The binder covers a surface of the UPF0200 protein ENU80_02065, from a Candidatus Bathyarchaeota archaeon, where nonpolar helix faces adjoin a glycine-rich loop and several basic side chains. Every structure and binding effect described here is a computational prediction, not a measurement.

Target sequence: MINMENKKLIAIVGMPGSGKSLVSKAAINLNLPVYSCGDVIREEAIKKGLSLTHENLSKIMIEIREKNGAAAVVKKLIPKIMMDNKEVAVVEGVRSRAEVEELKKHFKNVKILAIHASPKVRFERLKMRSREDDPKTYEEFSSRDEKELKLGIGEVIALADKMIINEDLIENFFLKALNILKEIKENE

Starting binder: MKKPAFNEEALSEIERLLDAGKENAAIKLVTEILESSASRGTPAQRRILKSLFSRIASKFDDFD

This is the structural model for those sequences.
């Protein structure tokens, strides 16, 4: 049967615009299964017949936590992770110590990988991306950061086991992500 | 079989894969190029690669 001590989790955390999704793509390239907190929210939106807009997903994210607590999203992922027979898995989009604690109740070996970029760099990336729901002003950007900080993401980042600073060339960042994921995967 | 190189043909293939919705294949090819030829890209090729990486980033990479 499933042994809670046999599977290692790598939890990826970072502020908006830090580059978390590219780290997830690096993990996929290493054949590591990736379980996304955002996918839980998207699945709920699809079940409700809602479009996957930032506004709809934000409302569902809040609704789930109001109904089922601060760890609600990771709680939906945990059974899926346990059914997977891979020795290492990645969880992307962790936002609070409550979520980290919930993972640690089920998995003996949880490593936190934080992705950091300065607010200026993250703002410039989001502006260049220019999605309809991306901030147009620094005030809008800063307000979004405050929402993430109120969820508790700053504590998770500050207490991470490893950190990648993403302020260099994107290809250098991707190679760093590959290398650090290999390192975490191979270490006890 | 053939080792990809950091050139216009490889970058065009990555773009073709992305246009066809084959994101994981595009990521695999990008990885092979970067690991085999990291010191050979021109600034122009690196700018194109940055644009392609922006396309392969998840639309939800910083959302929740």
């Amino acid at each position: 049967m499933i042994n809670m001590e046999n599977k290692k989790l790598i939890a990826i955390v970072g502020m908006p615009g830090s580059g978390k999704s590219l780290v997830s793509k690096a993990a996929i390239n290493l054949n590591l299964p990736v379980y996304s907190c955002g996918d839980v929210i998207r699945e709920e939106a699809i079940k409700k017949g809602l479009s996957l807009t930032h506004e709809n997903l934000s409302k569902i994210m809040i609704e789930i936590r109001e109904k089922n607590g601060a760890a609600a999203v990771v709680k939906k992922l945990i059974p899926k992770i346990m059914m997977d027979n891979k020795e290492v898995a990645v969880v992307e989009g962790v936002r609070s110590r409550a979520e980290v604690e919930e993972l640690k109740k089920h998995f003996k070996n949880v490593k936190i990988l934080a992705i950091h970029a300065s607010p200026k760099v993250r703002f410039e990336r989001l502006k260049m991306r220019s999605r309809e729901d991306d901030p147009k002003t620094y005030e809008e950007f800063s307000s979004r950061d405050e929402k993430e900080l109120k969820l508790g993401i700053g504590e998770v980042i500050a207490l991470a086991d490893k950190m990648i600073i993403n302020e260099d060339l994107i290809e250098n960042f991707f190679l760093k992500a590959l290398n650090i994921l290999k390192e975490i995967k191979e270490n006890e | 079989m053939k080792k990809p190189a950091f050139n216009e043909e490889a970058l065009s293939e990555i773009e073709r894969l992305l246009d066809a919705g084959k994101e994981n294949a595009a990521i695999k090819l990008v990885t092979e190029i970067l690991e085999s030829s990291a010191s050979r890209g021109t600034p122009a090729q690196r700018r194109i690669l940055k644009s392609l990486f922006s396309r392969i980033a998840s639309k939800f990479d910083d959302f929740d």

Initially, the binder's second and third helices lie against target L22, K25 and the stretch from I170 to K182, while its acidic tail reaches target K20, R95 and R129. Each step makes replacements in the current lead, the best binder so far, and they carry forward only where stated.

## Step 1

What follows from R46->Q/S58->A/F63->I?

Predicted affinity is essentially unchanged. Binder R46 only grazes target E171, so glutamine gives up little. Binder A58 keeps the backbone hydrogen bond to target R131, and I63 takes over phenylalanine's contact with target L57.

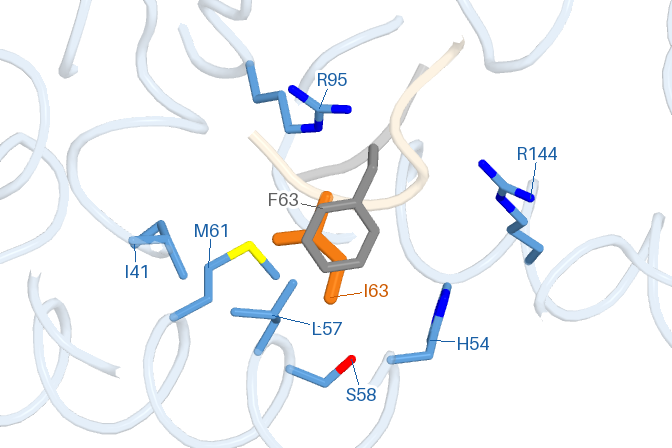
F63->I near target L57, M61 and R95, with the old side chain gray, the new orange and target residues blue. In every panel, a dashed line is a polar contact in that particular model; the text follows the consensus of the predictions, so the two can differ.

## Step 2

How does L34->I/F60->W fare?

The predicted effect is neutral. In helix 2, isoleucine keeps leucine's contact with target E171 but loses L175. In the tail, tryptophan meets target R42 and L52, where phenylalanine only brushes R131. These changes may offset each other.

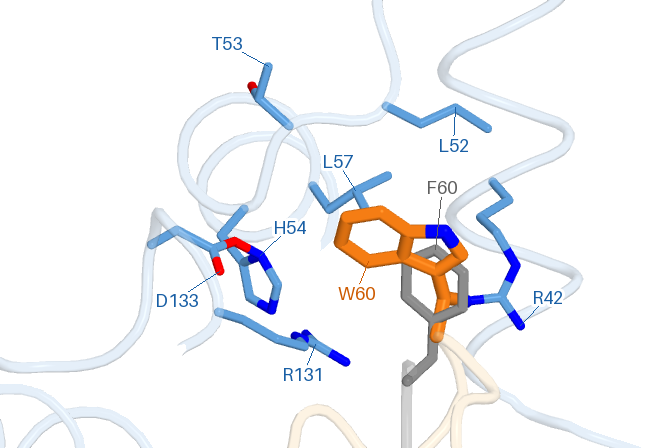
F60->W beside target R42, L52 and R131.

## Step 3

What does K59->W do at the end of helix 3?

Predicted binding stays level. Lysine hardly reaches the target, whereas tryptophan rests against its L22, R125, N166 and I170. Binder A57 gains target L22, and binder K50 loses target I170. The contacts do not explain why the extra packing brings no benefit.

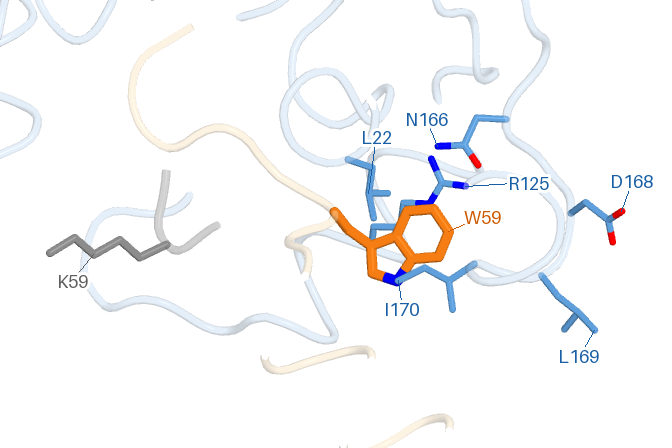
K59->W near target L22, R125 and I170, with the old binder overlaid on the new pose.

## Step 4

What comes of F53->R/D64->G?

Predicted affinity barely moves, although the pose shifts. Binder position 53 leaves target L22, I170, E171 and F174 for I46. Position 64 trades a salt bridge with target R95 for a backbone hydrogen bond to R65. Helix 2 loses contacts with target K25 and N29 but finds S51 and L52, perhaps compensating.

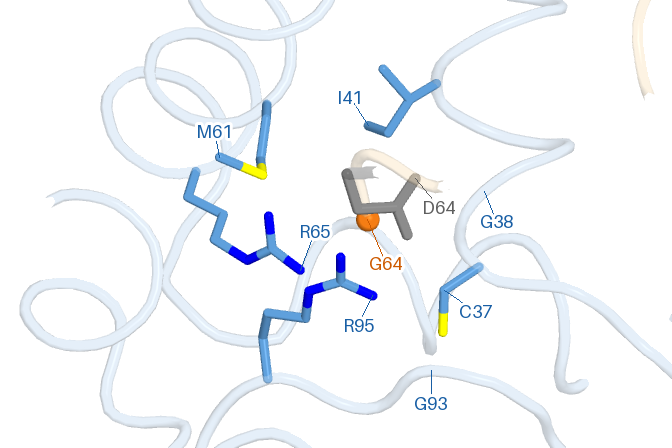
D64->G with target R65 and R95.

## Step 5

Does D62->P/F63->S alter the prediction?

Predicted binding holds about steady. The tail gives up packing against target P16 and L57 and a salt bridge with K20, and neither new residue finds a lasting partner. The original contacts may contribute little in this arrangement.

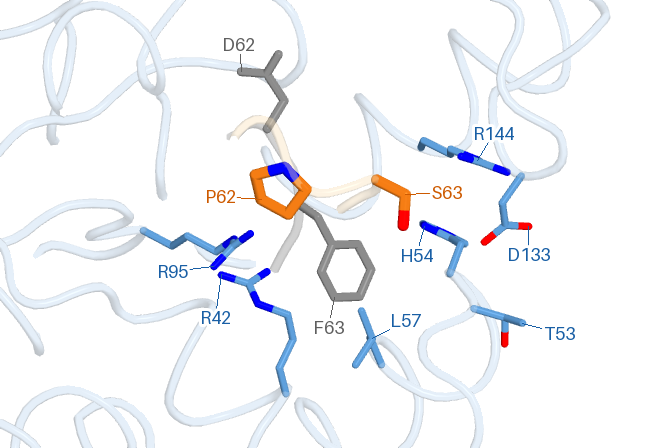
D62->P/F63->S near target H54, L57 and R95.

## Step 6

What is the effect of L34->A/S58->K?

The pair is predicted to destabilize the complex, and no reliable pose emerges. Alanine may be too short to replace leucine against target E171 and L175, while lysine may be repelled by target R131. Either could be responsible.

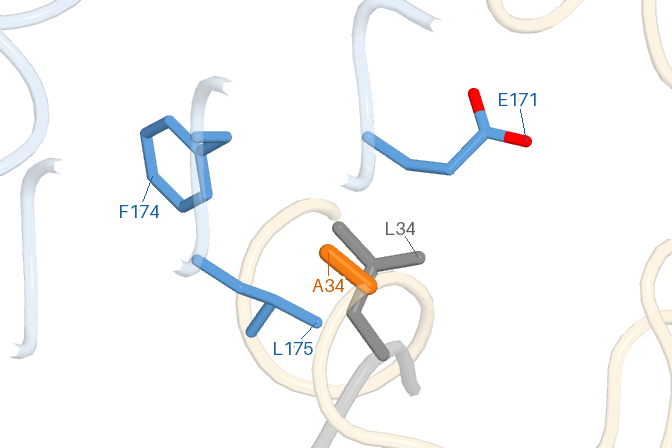
L34->A facing target E171, F174 and L175.

## Step 7

How does K50->R/D64->Y compare?

It is predicted to boost binding and becomes the current lead. Lysine touches only target I170; arginine spans L169, I170 and E171, forming a salt bridge with the last. Tyrosine trades aspartate's salt bridge with target R95 for packing against H54 and L57 and a hydrogen bond to H54. Both side chains combine broad surfaces with polar tips, which plausibly suits these mixed patches.

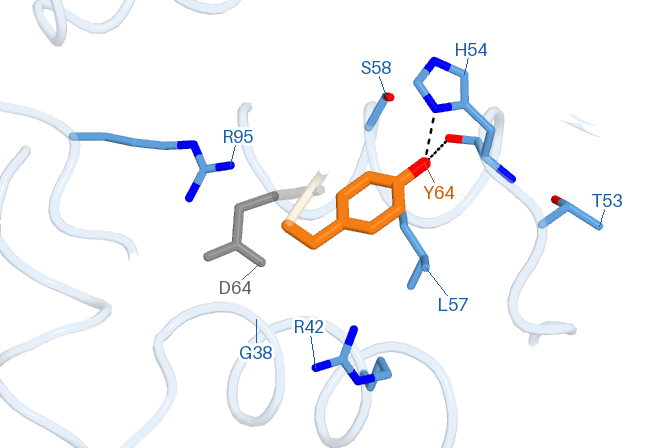
D64->Y among target H54, L57 and R95.

## Step 8

What happens with R50->F/K59->Q/F60->W?

Predicted affinity decreases. Binder F50 touches target M128 and I170 but cannot form the E171 salt bridge. Position 59 loses its backbone hydrogen bond to target R131. Position 60 keeps target S21 and adds G19, but leaves L22, K25, R129 and R131. Any of these losses could matter.

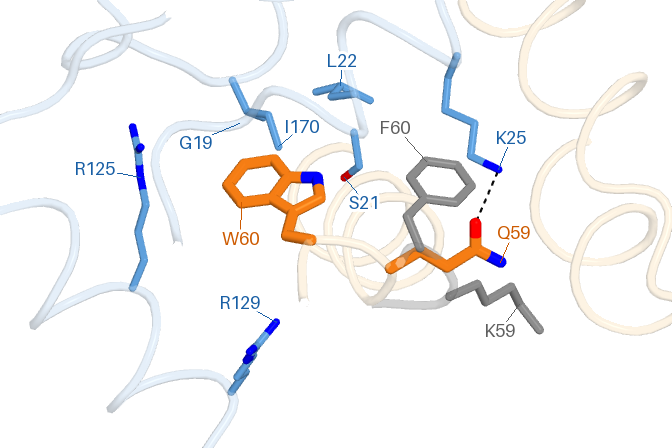
K59->Q/F60->W near target G19, S21 and K25, with the old binder overlaid on the new pose.

## Step 9

What about R50->A alone?

The predicted effect is negative. Alanine merely skims target I170, losing the packing along L169 to E171 and the salt bridge. This isolates arginine's value, which probably comes from its reach and charge.

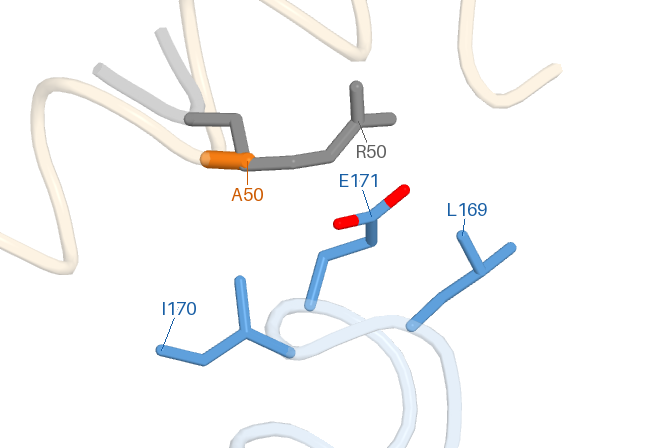
R50->A beside target L169, I170 and E171.

## Step 10

Where does L34->T/D61->L take the design?

It is predicted to diminish binding sharply, leaving the binder's placement uncertain. Threonine is shorter and more polar than the leucine lying against target E171 and L175. Binder D61 only brushes target R42 and R131, but its charge may suit those basic surroundings.

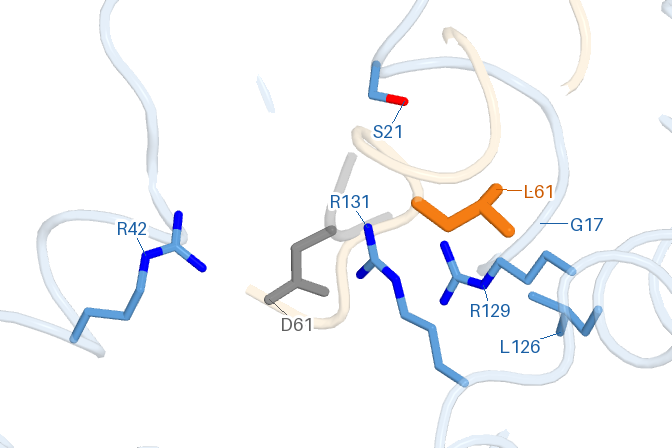
D61->L near target R42, R129 and R131, with the variant overlaid on the earlier pose.

## Step 11

How does the complex respond to E23->Q/E35->D/F63->L?

Predicted affinity decreases steeply, with no dependable pose. Binder E23 has no steady partner to lose. Shortening binder E35 may break its salt bridge with target K182, and leucine may not match the F63 ring against target P16, L126 and R144.

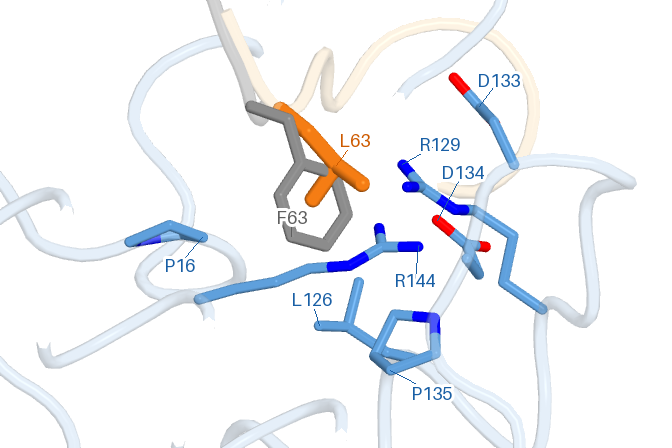
F63->L among target P16, L126 and R144.

## Step 12

What results from E35->R/D61->F/F63->M?

The set is predicted to destabilize the complex greatly, and the binder cannot be placed with confidence. Arginine puts a positive charge where glutamate pairs with target K182, suggesting repulsion. Losing the acid at binder position 61 or the ring at 63 could also contribute.

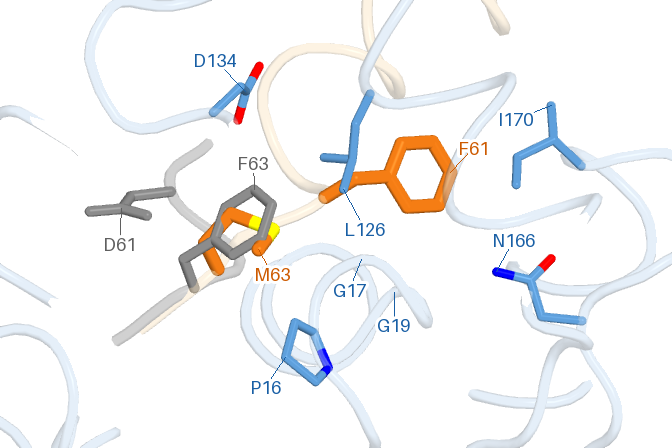
D61->F/F63->M near target P16, G17 and L126.

## Step 13

How much does E23->D/F53->Y matter?

The predicted effect is strongly negative, and the pose is unresolved. Binder F53 nestles among target L22, I170, E171 and F174, where burying a hydroxyl could be costly. Although binder E23 lacks a steady contact, its replacement cannot be cleared, since aspartate is less favorable in helices.

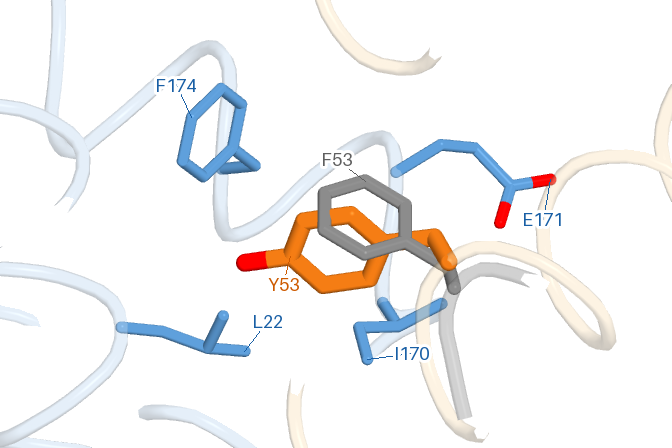
F53->Y among target L22, I170, E171 and F174, with the variant overlaid on the earlier pose.

## Step 14

What does I27->D/F53->M/Y64->D bring?

Predicted affinity decreases greatly, without a trustworthy pose. A charge replaces the isoleucine lying against target K25 and F174, binder position 53 loses its ring, and the tail loses the tyrosine that meets target H54 and L57. Reduced nonpolar packing is a likely shared cause.

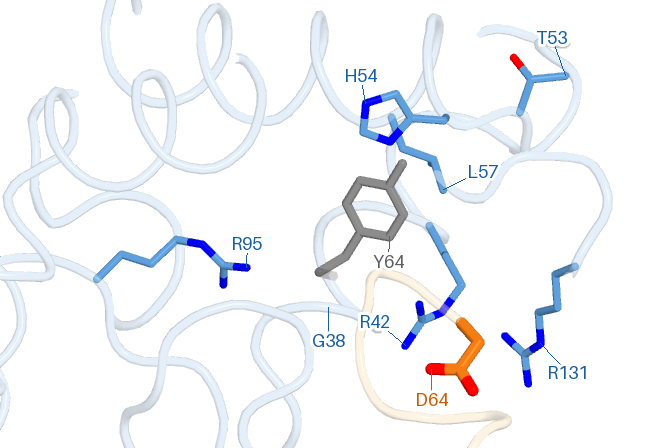
Y64->D near target H54, L57 and R95, with the variant overlaid on the earlier pose.

## Step 15

What does F60->L do alone?

It is predicted to stabilize the complex and joins the current lead. Leucine keeps the packing against target S21, L22 and K25 and the backbone hydrogen bond to R129, though not the one to R131. Binder D62 now meets target G17 and G19 and hydrogen-bonds to the K20 backbone. The smaller side chain may let the tail settle into this loop.

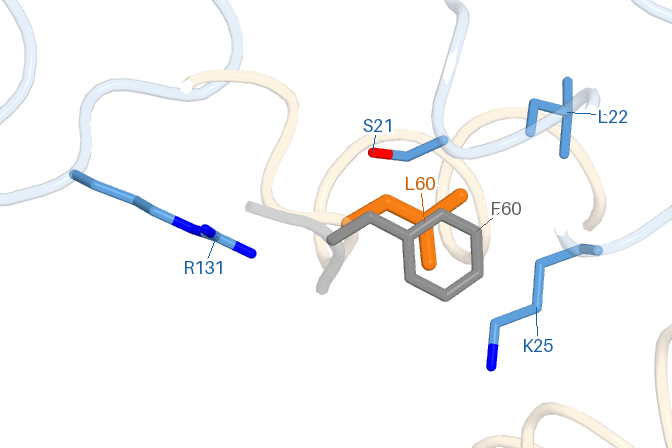
F60->L beside target S21, L22 and K25.

## Step 16

How does N24->D/V30->I/S54->E turn out?

Predicted affinity increases, and all three enter the current lead. Binder position 24 turns a hydrogen bond with target K25 into a salt bridge. Binder E54 rests against target I170, which serine scarcely reaches, while position 30 has no steady contact before or after. The charge pair is a plausible cause, but is not isolated.

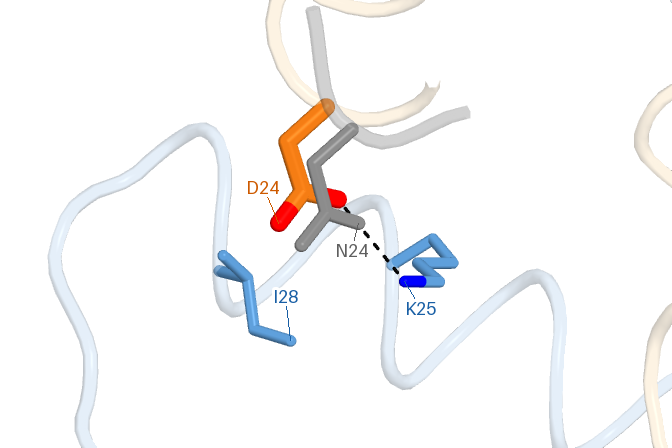
N24->D with target K25 and I28.

## Step 17

What changes with K28->A/F63->S/Y64->D?

Predicted binding is about the same, so the current lead stands. Binder position 28 grazes target N29 either way. Serine loses the packing against target P16 and L126 but keeps the backbone hydrogen bond to R95. Aspartate exchanges tyrosine's contacts with target G38, H54, L57 and M61 for an R42 salt bridge and a backbone hydrogen bond to R95, possibly compensating.

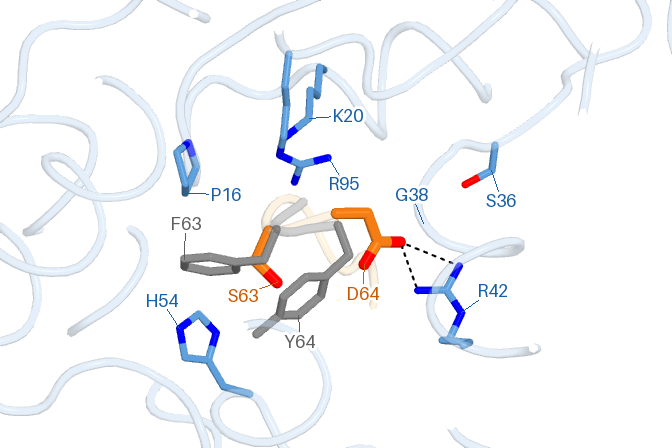
F63->S/Y64->D near target P16, R42, H54 and R95.

## What the target wants

The best design carries N24->D/V30->I/K50->R/S54->E/F60->L/D64->Y, and its predicted binding is far better than the starting binder's, with a confidently modelled interface.

Final binder: MKKPAFNEEALSEIERLLDAGKEDAAIKLITEILESSASRGTPAQRRILRSLFERIASKLDDFY

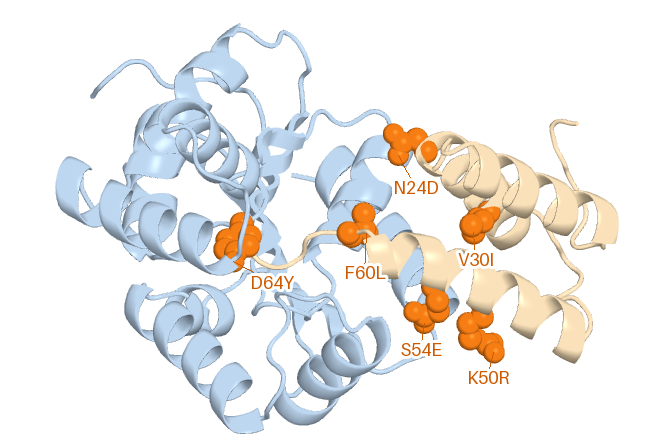
The final complex, with the target pale blue, the binder pale orange and side chains that differ from the start as orange spheres.

The predictions favor nonpolar binder residues at I27, L34 and F53, against the target face around I170, F174 and L175. Complementary charges surround them: binder R50 with target E171, binder D24 with target K25, and binder E35 with target K182. In the tail, they favor leucine over phenylalanine at 60, with binder D62 hydrogen-bonding to the target backbone from G17 to S21 and binder D61 pairing with target R42. Binder R50 and L60 have the most direct support, each being tested alone. The rings at 63 and 64 pack against the target but appear replaceable in some combinations.

The predictions argue against alanine at binder position 50. More tentatively, because these replacements come in groups, they disfavor small or polar residues at 34, a shorter or positive side chain at 35, an acid at 27, tyrosine or methionine at 53, and nonpolar residues at 61.